The binder covers a surface rich in methionine, with two phenylalanines presented on loops and positively charged side chains around the greasy patches. That surface belongs to a TfoX N-terminal domain-containing protein, and the binder is a helical miniprotein of 93 residues. Every structure and outcome here was computed, and none comes from an assay.

The target: MAVDEAMLDVMRADLGLLPGLEEKRMFGGVAFMLGGHMVCGIGKDRAMYRVGKAREAEALEAGAEPMSFTGRRMGGMVELDAGAFEEEALRARLTAMALDHAASLPPKS

The starting binder: HIKPLTEEEFKKYRKQGILWLDVFEEFAPDFYKEVMRRMEENPVLGTILLIAQPMALYGFNKLDHLLLYAQKQSPEAGRIVKELVDQLKRQRQ

Backbone model:
């Protein structure tokens, strides 16, 4: 099983019905797209949120973890492990931040 | 035994890796520039560089299949993926 289906269903519920929202397969996980931009997604055992550089510190203070490549920080992306993902208030906050960031980006196609 | 990615699988993962270019352009511009430069010089090598990191994080054991594929392409491609595999082993300690 590539993606945690329960986590995916929770993220779908958090996002609700949004015009133009698309799901895309991503290396055994799922990415949610708006206007050609990745908003958030579910991997094997964690969620990721594109909150943007301006709000990364706020997201980390709320309880998210930084996202990095082999020790290289990818500012503006944060993660929730499975345990943190169970906290509804935290998920709602990060979802709102990610949607706000996506709305600030010019559509790609 | 683990087999290298097939060409069909590689093309699939390239398509998925392209989803990450937008994120890298915004949040990892030096890496984005490196990927784009490699793509111009050697599209296969550039694709391997693009997909290795997301695959390592989200690929559910696909990185070993990518390593075997990369080794069949060239020694340089193999070294790129091998270095990432080794770095992840060190960080899991």
């Amino acid at each position: 099983m590539a993606v945690d289906e329960a986590m995916l269903d929770v993220m779908r519920a958090d996002l609700g019905l949004l015009p133009g929202l698309e799901e895309k397969r991503m290396f055994g996980g799922v990415a949610f797209m708006l206007g050609g931009h990745m908003v958030c997604g579910i991997g094997k055992d964690r969620a990721m949120y594109r909150v943007g550089k301006a709000r990364e510190a706020e997201a980390l203070e709320a309880g998210a973890e930084p996202m990095s490549f082999t020790g290289r920080r990818m500012g503006g992306m944060v993660e929730l492990d499975a345990g943190a993902f169970e906290e509804e208030a935290l998920r709602a906050r990060l979802t709102a931040m990610a949607l706000d960031h996506a709305a600030s980006l010019p559509p790609k196609s | 035994h683990i087999k290298p990615l097939t060409e069909e699988e590689f093309k699939k993962y390239r398509k998925q890796g392209i989803l990450w270019l937008d994120v890298f352009e915004e949040f990892a511009p030096d890496f984005y520039k490196e990927v784009m430069r490699r793509m111009e010089e050697n599209p296969v090598l550039g694709t391997i560089l693009l997909i290795a990191q997301p695959m390592a994080l989200y690929g559910f054991n696909k990185l070993d299949h990518l390593l075997l594929y990369a080794q069949k392409q060239s020694p340089e491609a193999g070294r790129i993926v091998k270095e990432l595999v080794d770095q992840l082993k060190r960080q899991r300690q």

Each variant was made from, and compared with, the best design so far, called the parent.

D22Y replaced a helix 1 aspartate that formed salt bridges with target R50 and K108 and a hydrogen bond with H37. According to the model, it likely diminished binding greatly. No reliable pose emerged, plausibly because tyrosine cannot supply the missing negative charge.

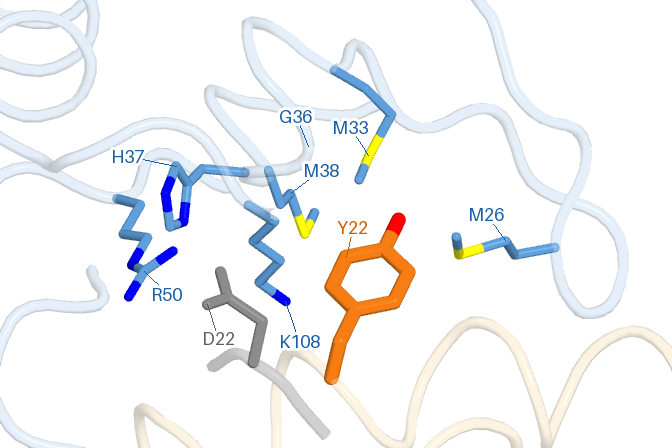
D22Y near target H37, R50 and K108, with the old side chain gray, the new one orange and target residues blue. The close-ups each come from a single predicted structure, whose polar contacts are dashed; only those that persist from model to model count as bonds in the text.

F24N/L57F changed two hydrophobic residues: F24 in helix 1 touched target F69 and M74, and L57 in helix 3 touched target M67 and F69. This variant was predicted to bind far more weakly than the parent and could not be placed with confidence. Lost packing, added bulk or both could be responsible.

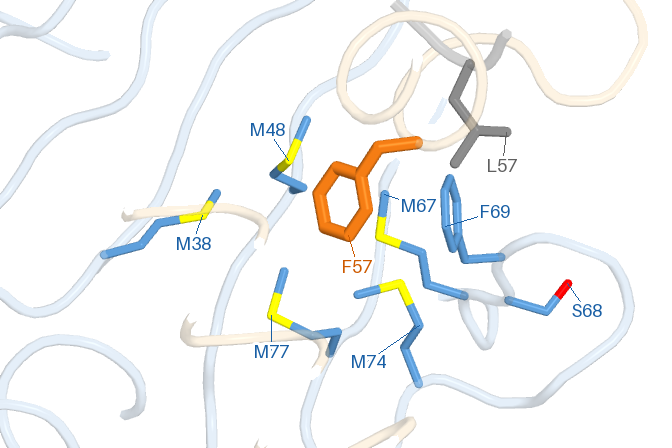
L57F near target M67, F69 and M74.

D22L put leucine in place of the aspartate that paired with target R50 and K108. The predicted advantage went to the parent by a wide margin, again without a dependable pose. Aromatic and aliphatic replacements fared alike, suggesting that the carboxylate mattered.

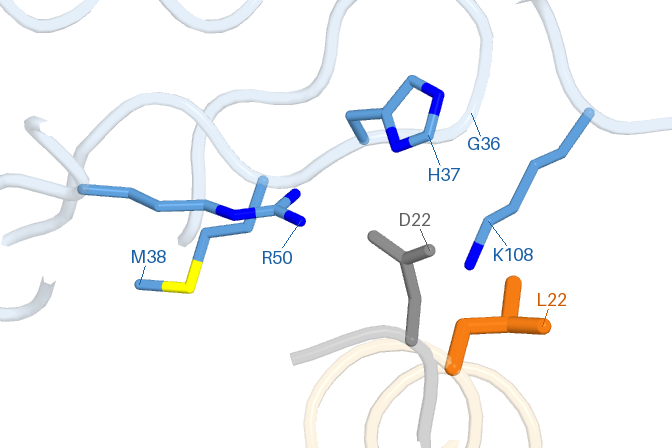
D22L near target H37, R50 and K108.

E26I removed another helix 1 acid, which made a salt bridge with target R50 and a hydrogen bond with H101. The computed effect on binding was strongly detrimental. The model found no convincing complex, perhaps because isoleucine can make neither interaction.

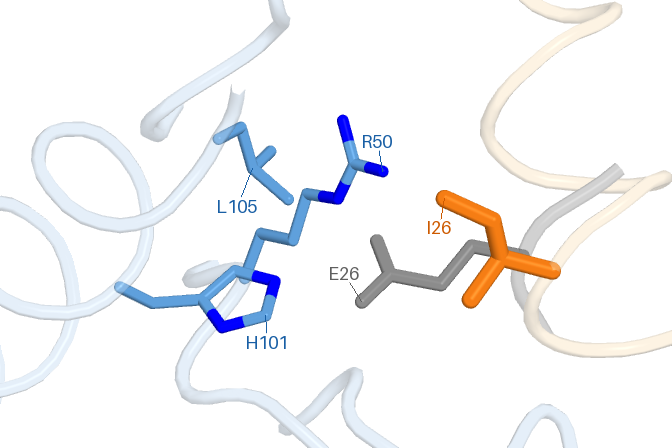
E26I beside target R50, H101 and L105.

F24Y added a hydroxyl to the ring resting against target F69 and M74. For this binder, the mutation was predicted to be neutral, and it was not kept. Y24 only grazed M74, and binder W20 lost target M48 and M67. New hydrogen bonds from binder Y58 and Q91 to the target backbone at K44 and T70 may have compensated.

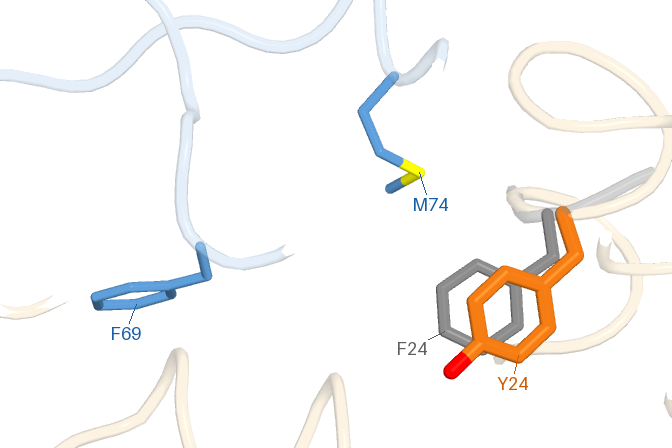
F24Y beside target F69 and M74.

E26M/Q87Y replaced the glutamate that engaged target R50 and H101, along with a helix 5 glutamine touching target T70. The model indicated much weaker binding and gave no trustworthy pose. Losing the acid would fit the E26I result, although Q87Y may have contributed.

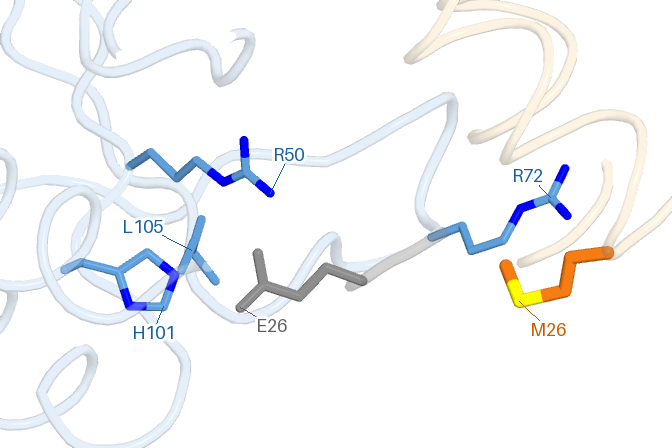
E26M, laid onto the parent's pose, near target R50 and H101.

Q16W changed a helix 1 glutamine that lay along target R25, M26 and F27 and hydrogen-bonded to the F27 backbone. The variant was expected to bind more weakly than the parent. Tryptophan kept only M26, while binder W20 lost target M26 and binder I51 and P54 lost target F27. The large ring probably sacrificed the hydrogen bond and disturbed nearby packing.

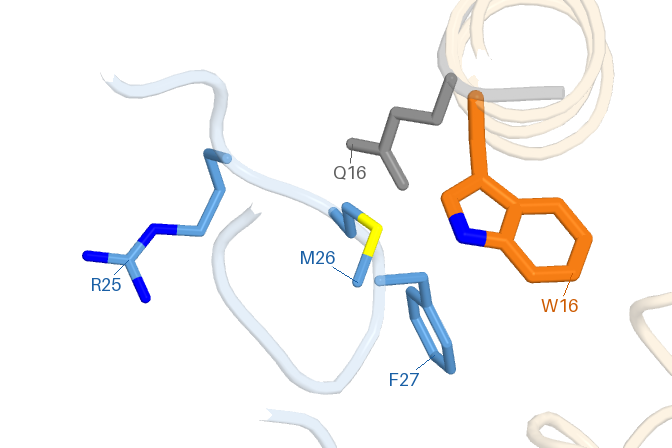
Q16W beside target R25, M26 and F27.

F27S shrank the binder's own F27, at the end of helix 1, which contacted target R50, G52, K53 and the stretch from M74 to M77. In predicted binding, the variant held a large advantage and became the parent. Serine still touched M74 and hydrogen-bonded to the target's G75 backbone through both its side chain and its backbone. Binder E26 gained a hydrogen bond to target K53 and binder L19 reached target M33, though binder W20 and F24 lost some packing. Glycine leaves a loop's backbone accessible, so a small polar residue probably suited this spot better than a ring.

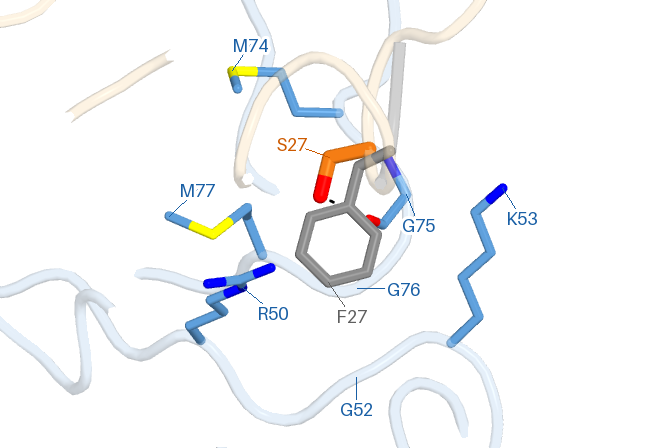
Binder F27S near target K53, M74, G75 and M77.

Q91D put an acid in helix 5, where glutamine only brushed target T70 and G71. Its modelled effect was neutral, so the parent stayed. Aspartate made similarly faint contact.

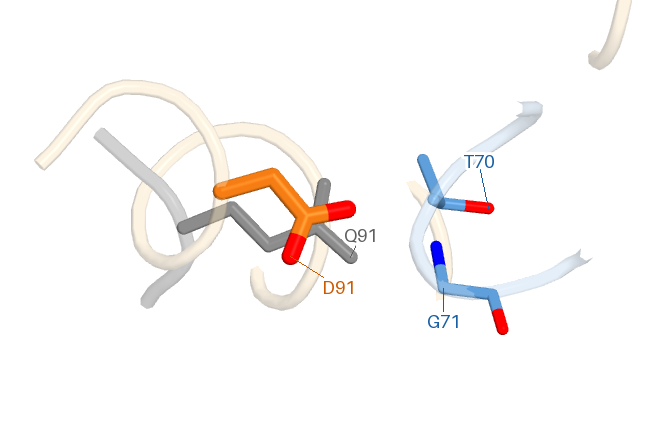
Q91D near target T70 and G71.

Y58W enlarged a helix 3 residue nestled against target M26, F27, G29, G43 and M48. It neither helped nor hindered predicted binding and was set aside. Tryptophan reached target V30, A31, G41 and I42 and made a backbone hydrogen bond with K44, but gave up M26 and F27, apparently an even trade.

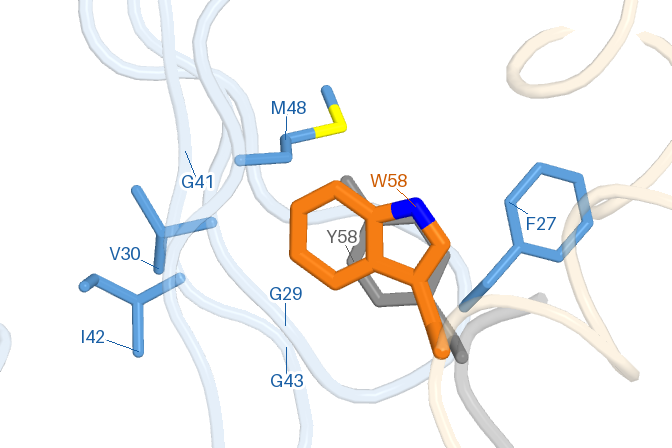
Y58W among target G29, V30, I42, G43 and M48.

L19W/S27N changed the helix 1 leucine lying on target K24, M26 and M33, and the serine bonded to target G75. By the model's account, binding likely fell sharply. Tryptophan retained the same partners and asparagine still hydrogen-bonded to G75, but the backbone-to-backbone bond there disappeared, as did a backbone hydrogen bond between binder D22 and target R50. Either larger side chain might have shifted helix 1.

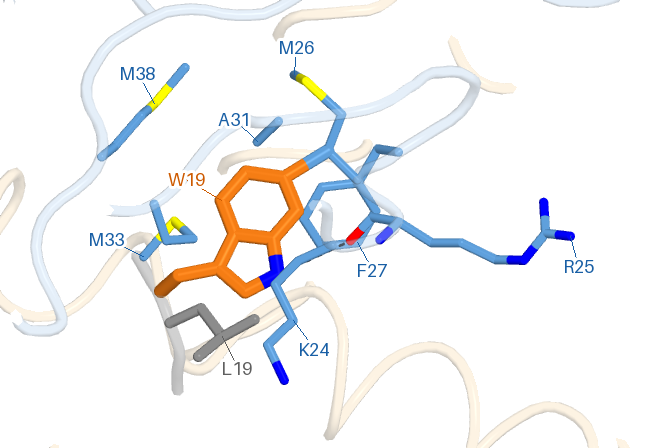
L19W near target K24, M26 and M33.

P54F replaced a helix 3 proline that touched target F27. This variant was computed to bind more weakly than its parent. Phenylalanine added contact with target M26, while binder L19 lost target M33, hinting that the ring crowded an occupied patch.

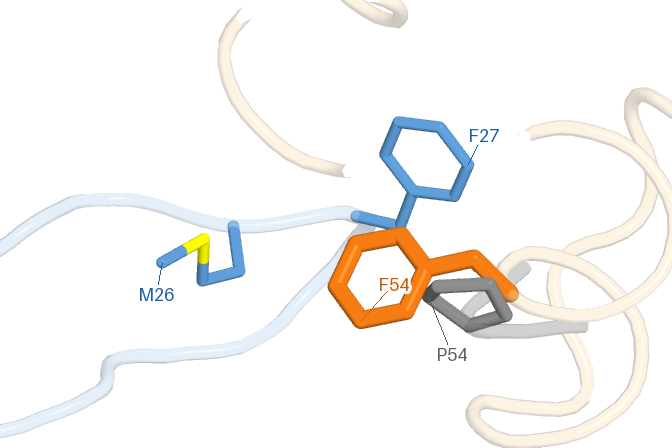
P54F beside target M26 and F27.

Y58M/Q91D changed the tyrosine against target M26, F27, G29, G43 and M48, and the glutamine skimming target T70 and G71. The predicted advantage went to the variant, and both mutations were carried forward. Methionine kept the tyrosine's partners and added a backbone hydrogen bond with target K44. D91 bonded to the backbone of T70 and G71, while binder I51 lost target F27. Since Q91D alone had been neutral, the gain probably needed the flexible methionine, by itself or together with the aspartate.

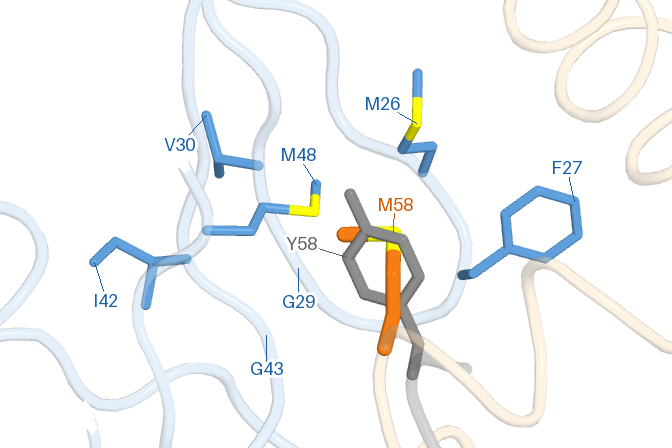
Y58M among target M26, F27, G29, G43 and M48.

W20P/S27V replaced the helix 1 tryptophan covering target M26, M38 and M48, plus the serine bonded to target G75. The effect on modelled binding was severely detrimental. Proline reached only M26, and valine lay along target M74 to M77 without the hydrogen bonds. Proline may also have distorted the helix, but the two effects cannot be separated.

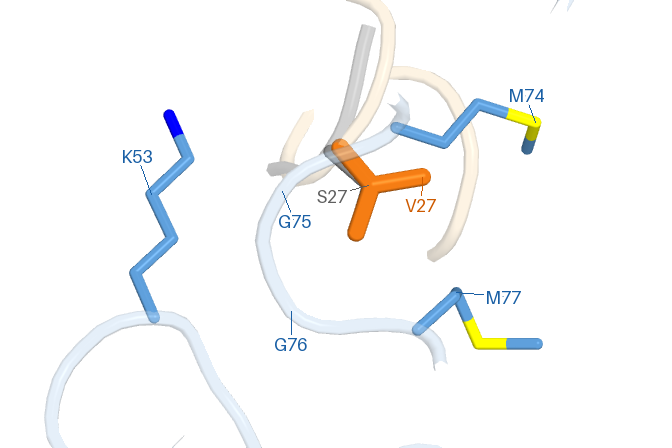
S27V near target M74, G75, G76 and M77.

V23W/D91I altered a helix 1 valine tucked against target M38, R50 and M77, and the aspartate bonded to target T70 and G71. The pair was predicted to hinder binding greatly. Tryptophan left M38 and reached target M67 and M74, while isoleucine touched target F69 to G71 without hydrogen bonds. Binder W20, D22 and M58 also lost contacts, so crowding, lost polar bonds or both may explain the drop.

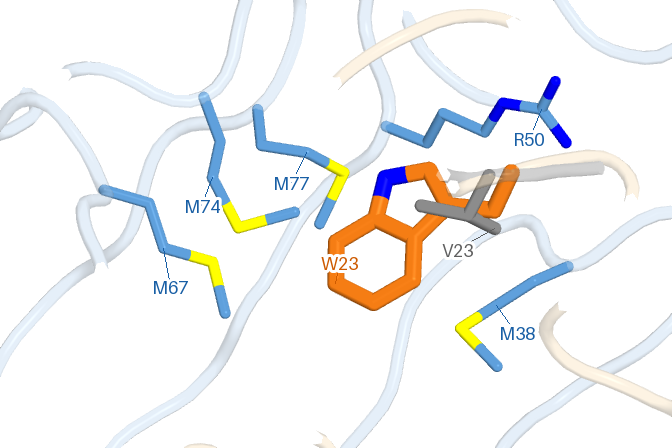
V23W among target M38, R50, M67, M74 and M77.

F31Y added a hydroxyl to a helix 2 ring that leaned on target F69. The model suggested no real change in binding, and the parent was retained. Tyrosine kept the contact, with no evident role for its hydroxyl.

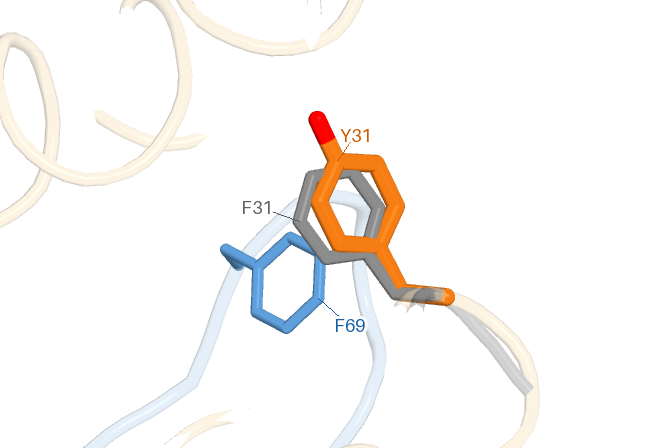
F31Y beside target F69.

Q53V swapped a helix 3 glutamine, also against target F69, for valine. The variant was predicted to bind more strongly and became the parent. Valine touched the same residue, so the contacts alone do not explain the gain, though a compact nonpolar group may suit an aromatic neighbor better.

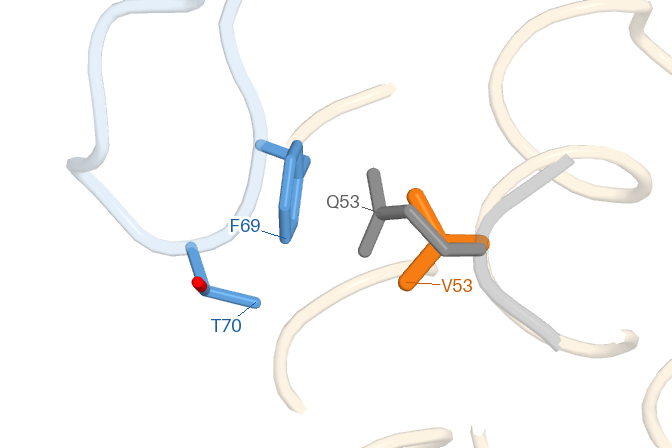
Q53V near target F69 and T70.

V35I enlarged a helix 2 residue with no consistent target contact. Against the parent, predicted binding was a tie, and valine stayed. Isoleucine did not engage the target either, which probably explains the result.

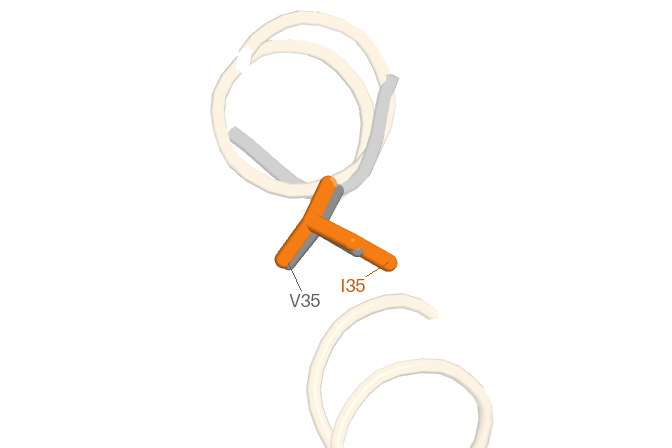
V35I, with no target residue close enough to show.

V53E put a charge in place of the valine against target F69. The computed effect was unfavorable. Glutamate kept F69 and hydrogen-bonded to target T70, and some packing was gained elsewhere, but binder M58 lost target M26 and G43. That loss, or the cost of shielding a charge from water, may have outweighed the gains.

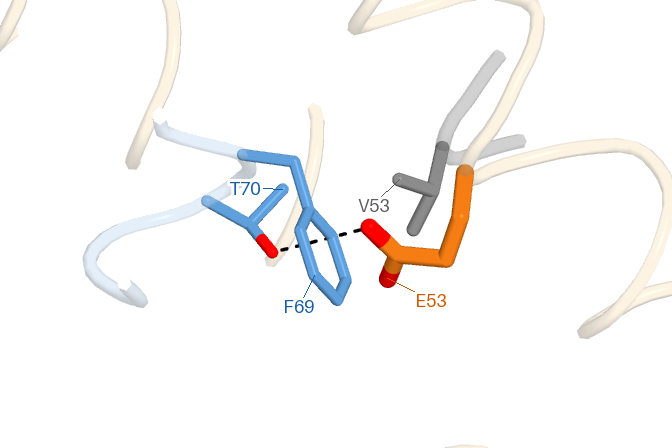
V53E near target F69 and T70.

The best design overall carried F27S/Q53V/Y58M/Q91D. It was predicted to bind far better than the start, with a confidently modelled interface.

Its sequence: HIKPLTEEEFKKYRKQGILWLDVFEESAPDFYKEVMRRMEENPVLGTILLIAVPMALMGFNKLDHLLLYAQKQSPEAGRIVKELVDQLKRDRQ

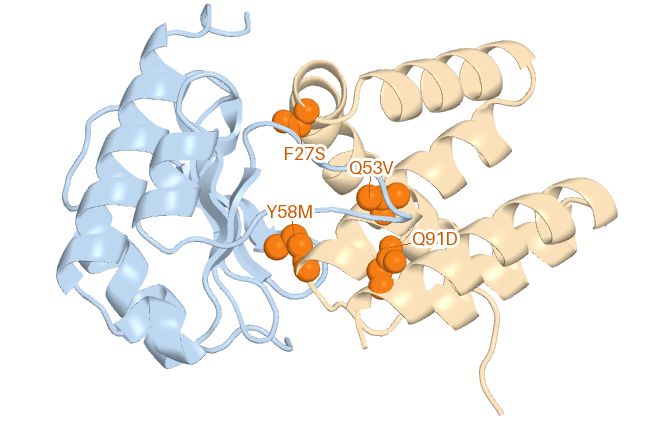
The final complex, with the target pale blue, the binder pale orange and side chains that differ from the start as orange spheres.

For this target, the predictions favor hydrophobic packing flanked by specific polar contacts. On binder helix 1, L19, W20 and V23 cover the target's methionines, while acids at 22 and 26 pair with target R50. Glutamine at binder position 16 and a small serine at 27 suit the target backbone at F27 and G75, respectively. On helix 3, the models favor valine at 53 against target F69, proline over phenylalanine at 54, and methionine at 58 near target M26 and M48, at least when accompanied by binder D91.

Conservative changes at binder positions 24, 31 and 35 made little predicted difference. The models argue against removing either helix 1 acid, putting large rings at 16, 27 or 54, or placing glutamate at 53. Bulk at 19 or 23 and proline at 20 also look risky, although each was seen only alongside another mutation.